The site on the ribonuclease VapC from Spirochaetales poses a mixed chemical problem: a helical face exposes tryptophan, tyrosine, methionine and leucine right beside lysine, arginine and aspartate. A nanobody docking here has to cover greasy surface while accommodating those charges. All structures are computed, and so is every verdict on whether a swap strengthens, weakens or preserves binding; nothing is measured.

Target sequence: MIIVLDASAGIEVALSREGAEIYERKIEKASKVITSELYKAETANVLWKYAMAGLLSKEEVQKRLKYCDELIDEYIDISENNEEALNEGIRIKHSVYDLLYLVIARRNGAILLTQDKKLKTIAKEIGVEIE

Starting nanobody: QVQLQESGGGLVQPGGSLRLSCAASGSVNDNNVLGWYRQAPGKQREPVAISPDPDHSEYAEPVKGRFTISRDNAQNKVYLQMNSLKPEDTAVYYCWLMNELTVEESWGQGTQVTVSS

Predicted structure:
Amino acid sequence: MIIVLDASAGIEVALSREGAEIYERKIEKASKVITSELYKAETANVLWKYAMAGLLSKEEVQKRLKYCDELIDEYIDISENNEEALNEGIRIKHSVYDLLYLVIARRNGAILLTQDKKLKTIAKEIGVEIE
Amino acid sequence: QVQLQESGGGLVQPGGSLRLSCAASGSVNDNNVLGWYRQAPGKQREPVAISPDPDHSEYAEPVKGRFTISRDNAQNKVYLQMNSLKPEDTAVYYCWLMNELTVEESWGQGTQVTVSS
């Protein structure tokens, strides 16, 4: 099976959070872990918030960012999916950023791994299987 | 600029629980990073619990599994639930908010938590 890992789930795994075990099991069973190039920016931004808060050091966030990247087998260029994400966003009134991961999952028959409650709701609406 | 006001501190026995509350004077929304910090006597202020968005939280190692940060955006409040309290948790606890877009920070005045027999 193919999975799409969004930034929230990637961070969950990279920080060894309580919810990471479920995602780790899915990743181990997956034939391929894919995501959007957006994942790179979003994971960095979350880690930046932890650094600004002083909870994680600069060195720790750099290490965790590398781990976020190591979870991914293939990044999908935004240009491959942004038109479909735009069209869906207009249709169902959600941002393109929300839809980039979902469109990748739909096109590849993949399961989306996410902590984002908004994405879980949208996934049901457009027929994307979630964890 | 958002103003923050803590409440709920006090004296509690080891093993007890307290819930801290922080009221914000302005809107608390998804662009706010929220946190609780503490400062024990003679020590530097340190982060305890950080919520970078409504779906996530992260904790300092000494409090993982015992403390929970939460937010109520409708009431502009932030909470810290503290369970299984230990004497080493004795400190002044501060509410903190950072606007993600402007990087502007707001701090509360602090509330004392004392864990003692």

Numbering runs sequentially along each chain, without an antibody scheme. Swaps are always in the nanobody, and the starting design is the current lead at the outset.

Outcome of L34→V/H56→T: predicted to leave the complex essentially unchanged, so neither swap is kept. CDR1 position 34 has no stable contact either way. In CDR2, H56 rests on target S8, while threonine only grazes target R17, Y50 and Q115. Nanobody D55 picks up target K117.

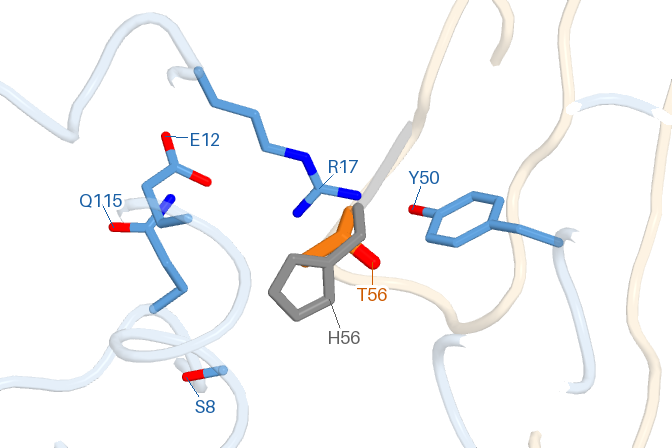
H56→T near target S8, R17, Y50 and Q115, with the old side chain gray, the new one orange and target residues blue. These views use one predicted model apiece and draw its polar contacts as dashes; the text goes by what most predictions agree on, which may be fewer bonds.

Set against the current lead, V33→I/W96→Y is predicted to bind less well. V33 in CDR1 lies against target K49, and W96 in CDR3 against target A53. The mutant cannot be placed reliably, so its contacts offer no explanation.

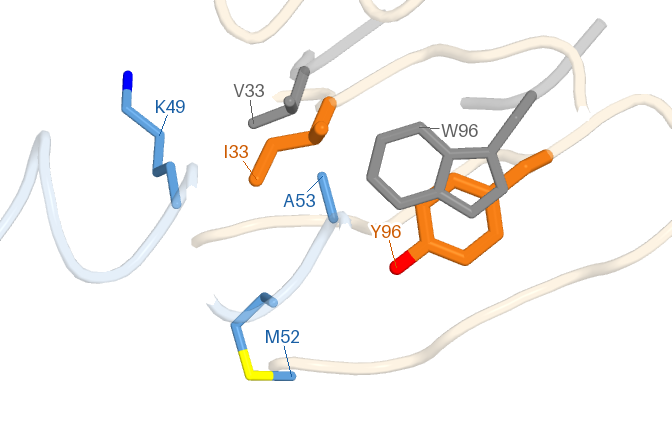
V33→I/W96→Y beside target K49, M52 and A53.

Binding-wise, S57→N/M98→Q is modelled as severely impaired. In the current lead, the S57 backbone hydrogen-bonds to target R17, and CDR3 residue M98 covers target W48 and M52. A polar amide may suit that greasy pair poorly, but the mutant's placement is too uncertain to tell.

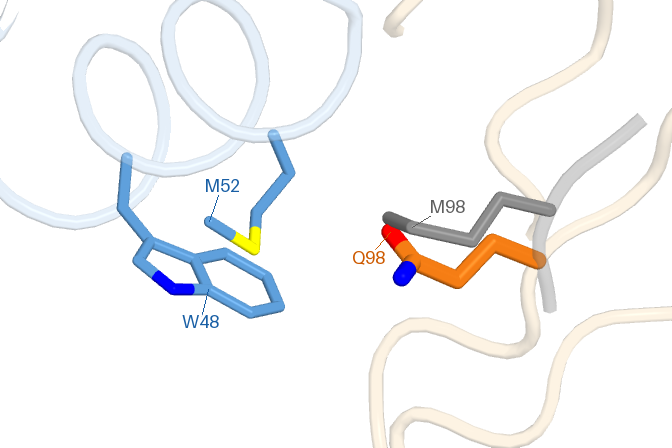
M98→Q beside target W48 and M52.

V33→Q/D55→N is predicted to destabilize the complex. Q33 adds a hydrogen bond to the backbone of target K49, and N55 removes a like-charge pairing with target D116. However, N55 holds no lasting contact, and neighboring CDR2 contacts with target S8, K49 and Y50 drop away. Those losses may outweigh the gains, which also include a hydrogen bond from nanobody E58 to target Y50.

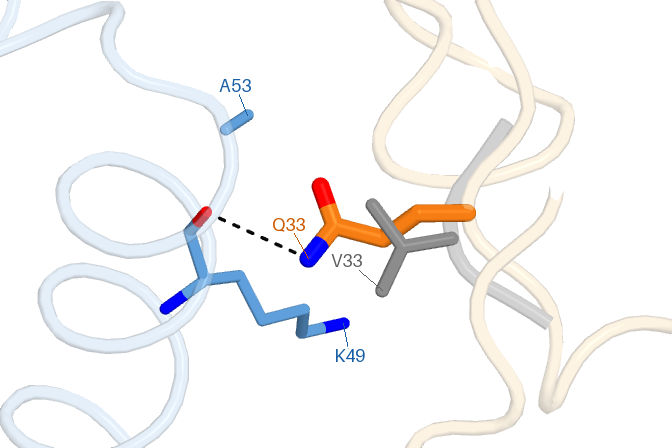
V33→Q beside target K49 and A53.

Against the current lead, S57→V/W96→F has far inferior computed binding. The swaps put a branched side chain near target R17 and a smaller ring near target A53. No dependable binding mode emerges, leaving the cause open.

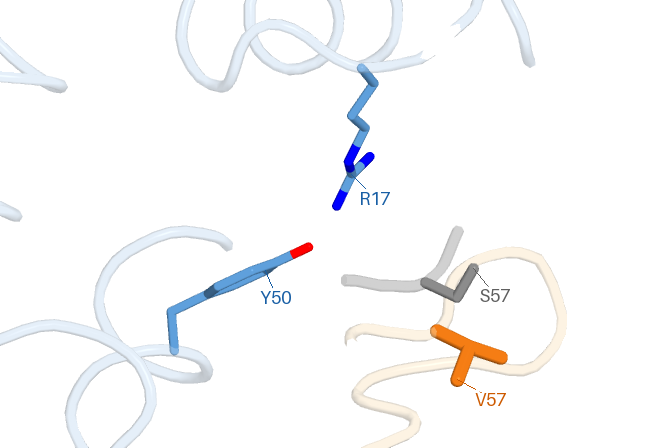
S57→V beside target R17 and Y50.

For P52→L/S57→T, predicted binding is greatly improved, and this mutant becomes the current lead. Like proline, L52 sits against target K49 and Y50, although the backbone hydrogen bonds from positions 52 and 57 fade in this model. Elsewhere, nanobody D53 gains a salt bridge to target K49, E58 hydrogen-bonds to target Y50, and W96 reaches target M52, while I50 and H56 shed contacts. Replacing the rigid proline may let CDR2 settle better, but neither swap is tested alone.

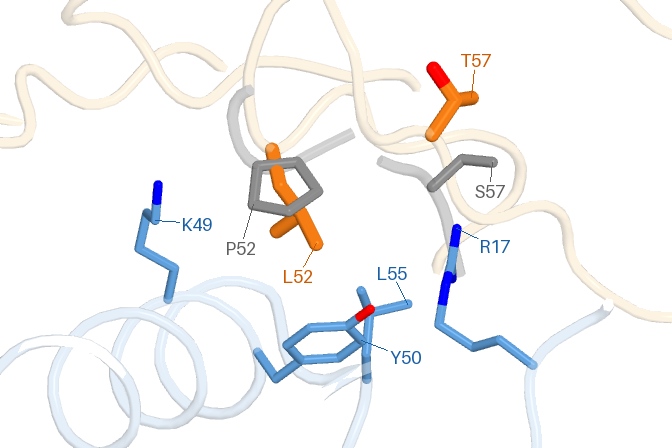
P52→L/S57→T among target R17, K49, Y50 and L55.

Outcome of L52→D/T57→G: a predicted loss of stability. Backbone hydrogen bonds to target K49 and R17 return, and D52 also bonds to target Y50. Yet position 52 stops packing against the lysine, and the contacts just gained by nanobody D53, E58 and W96 vanish. Nonpolar coverage seems more valuable here than extra hydrogen bonds, though glycine's flexibility could also cost something.

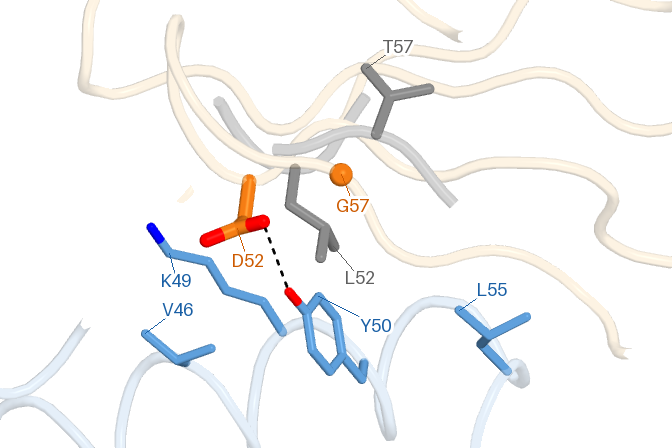
L52→D/T57→G with target V46, K49, Y50 and L55.

Next to the current lead, T57→I/V103→L is expected to be the weaker binder. Position 57 still only brushes target R17, and CDR3 position 103 still leans on target W48. The added bulk finds no new partner, and the contacts do not account for the decline.

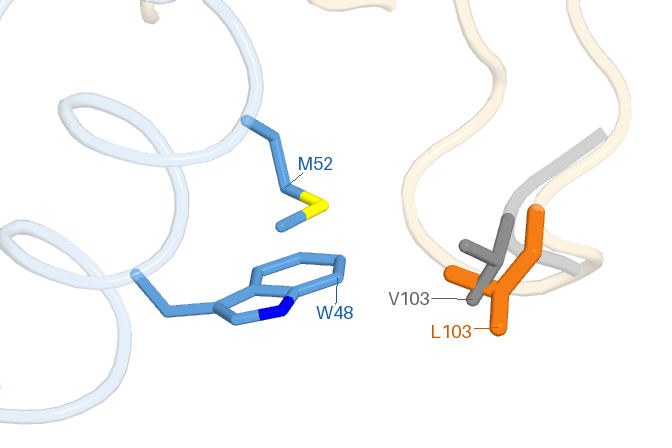
V103→L beside target W48 and M52.

Binding-wise, H56→T/M98→F is predicted to be improved, and both swaps pass into the current lead. F98 takes over the methionine's place on target W48 and M52, where a flat, rigid ring plausibly fits better. Position 56 stays marginal, and H56→T was part of a neutral mutant earlier, which points toward F98 without isolating it. Nanobody L52 now reaches target L55, while D53 gives up its salt bridge.

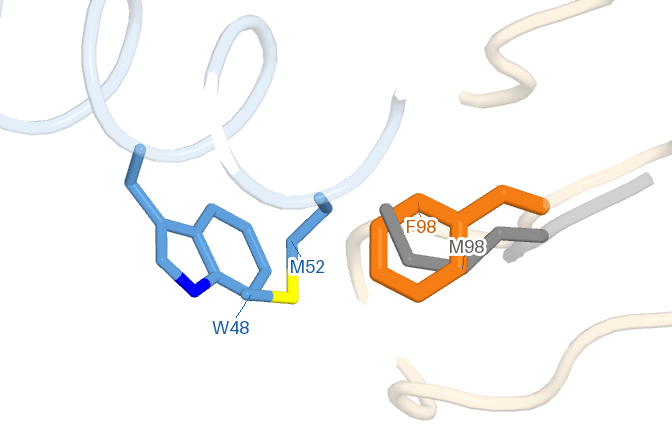
M98→F beside target W48 and M52.

I50→F/E58→L is computed to destabilize the complex sharply. F50 touches target A53 and L55 just as isoleucine does. L58 keeps some contact with target Y50 but loses the glutamate's hydrogen bond to it, its salt bridge to target R17 and its packing on target L55. Nanobody L52 and E100 also loosen. Losing the carboxylate is a likely cause.

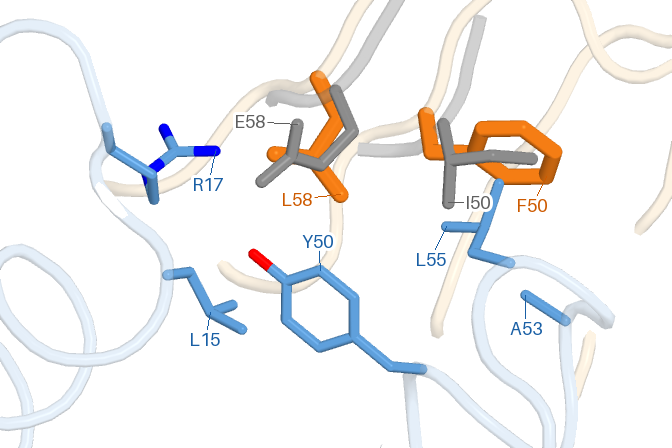
I50→F/E58→L among target R17, Y50, A53 and L55.

Compared with the current lead, L52→Q/E58→Y has much poorer predicted binding. Q52 finds a hydrogen bond to the backbone of target V46, but loses the one to target K49 and withdraws from target L55. Y58 touches only target L55, so again the polar links to target R17 and Y50 are gone.

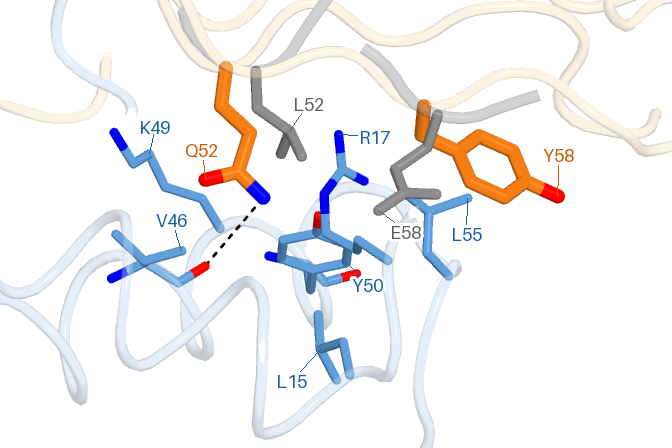
L52→Q/E58→Y among target R17, V46, K49, Y50 and L55.

In T56→S/E100→Y, modelled binding is badly impaired. Position 56 remains peripheral. In CDR3, Y100 still lies against target W48 and K49, but lacks the glutamate's salt bridge to that lysine and its hydrogen bond to target N45. Nanobody L52 loses contacts too. Packing alone apparently cannot replace the acid.

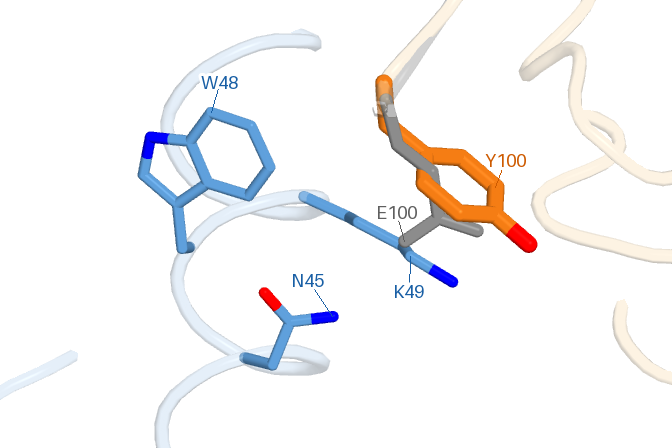
E100→Y beside target N45, W48 and K49.

Outcome of V33→F/F98→I: a large predicted destabilization. F33 extends from target K49 onto W48 and M52, whereas I98 loses the tryptophan and scarcely reaches the methionine. Nanobody W96 also slips off target M52. A ring supplied from CDR1 seems no substitute for one at position 98.

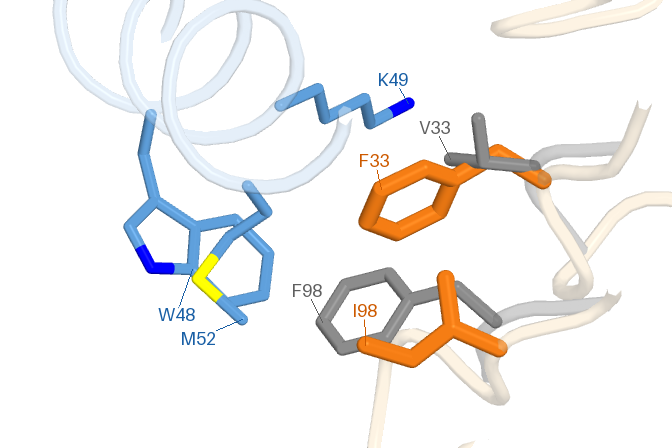
V33→F/F98→I beside target W48, K49 and M52.

Set beside the current lead, D55→L/T56→S is inferior in predicted binding. The new leucine rests on target D116, ending the like-charge pairing but abandoning the aspartate's contact with target K117; S56 hardly engages. Nanobody D53 regains its salt bridge, while I50 leaves target A53. With the lysine nearby, D55 may be less of a liability than it looks.

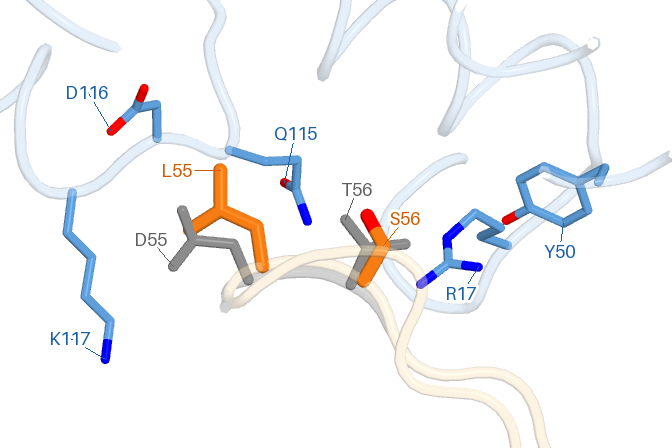
D55→L/T56→S near target R17, Y50, D116 and K117.

Binding-wise, E58→R/W96→F is expected to be heavily impaired. R58 retains packing on target Y50 and L55, but sets a positive charge beside target R17, probably turning attraction into repulsion. The smaller F96 loses target A53 and only skims M52. The returning D53 salt bridge does not rescue the mutant.

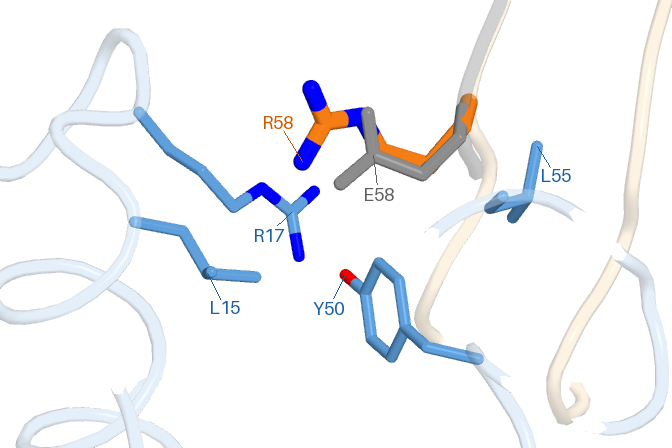
E58→R beside target R17, Y50 and L55.

D53→H/F98→T is predicted to leave the complex far less stable. Nanobody D53 only grazes target K49 in the current lead, and histidine makes no persistent contact. The larger change is probably T98, whose short, polar side chain loses both target W48 and M52. The backbone hydrogen bond from nanobody L52 also goes.

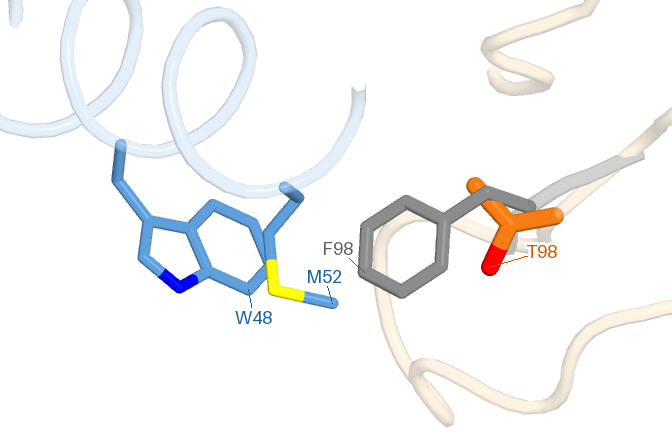
F98→T beside target W48 and M52.

Weighed against the current lead, I50→W/V103→S has markedly inferior computed binding. W50 reaches the same target A53 and L55 as isoleucine, while S103 nearly lets go of target W48. Crowding at position 50 or lost nonpolar coverage at 103 could each be responsible.

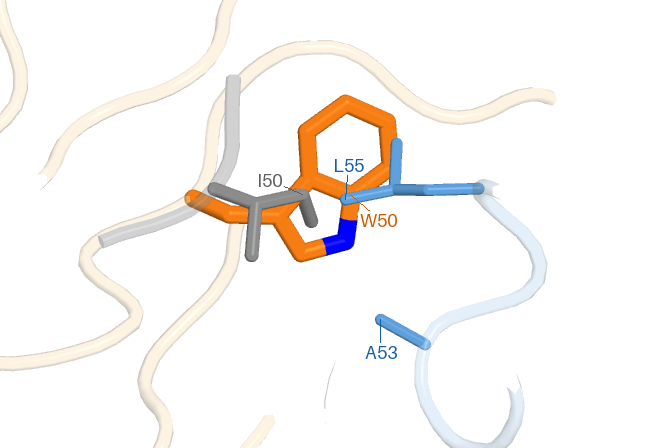
I50→W beside target A53 and L55.

The best design overall carries P52→L/H56→T/S57→T/M98→F. It is predicted to bind far better than the start, with a confidently modelled interface that includes backbone hydrogen bonds from L52 to target K49 and from T57 to target R17.

Final nanobody: QVQLQESGGGLVQPGGSLRLSCAASGSVNDNNVLGWYRQAPGKQREPVAISLDPDTTEYAEPVKGRFTISRDNAQNKVYLQMNSLKPEDTAVYYCWLFNELTVEESWGQGTQVTVSS

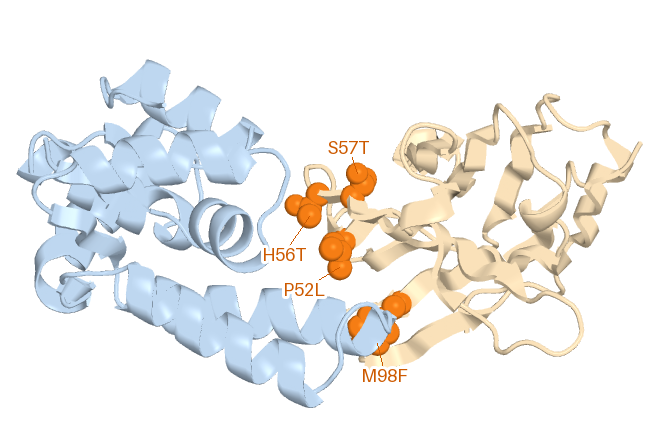
The whole final complex, with the target pale blue, the nanobody pale orange and side chains that differ from the start as orange spheres.

For this target, the predictions favor nonpolar coverage of the helical face, flanked by acids. Target W48 and M52 are best served by a large hydrophobic residue at nanobody position 98, preferably phenylalanine among those tried, with W96 and V103 alongside. Target K49, Y50, A53 and L55 suit the aliphatic V33, I50 and L52, supported by framework P47 and a hydrogen bond from framework Y37 to the backbone of target A53. Nanobody E58 should remain to pair with target R17 and Y50, and E100 with target K49 and N45. Threonine works at 57, while 56 looks peripheral.

Since all swaps come in pairs, the cautions are inferences. The predictions argue against removing or reversing either glutamate's charge, placing small or polar residues at 98, shrinking W96, making position 52 polar, enlarging V33 or I50, or replacing D55 merely because another acid lies nearby.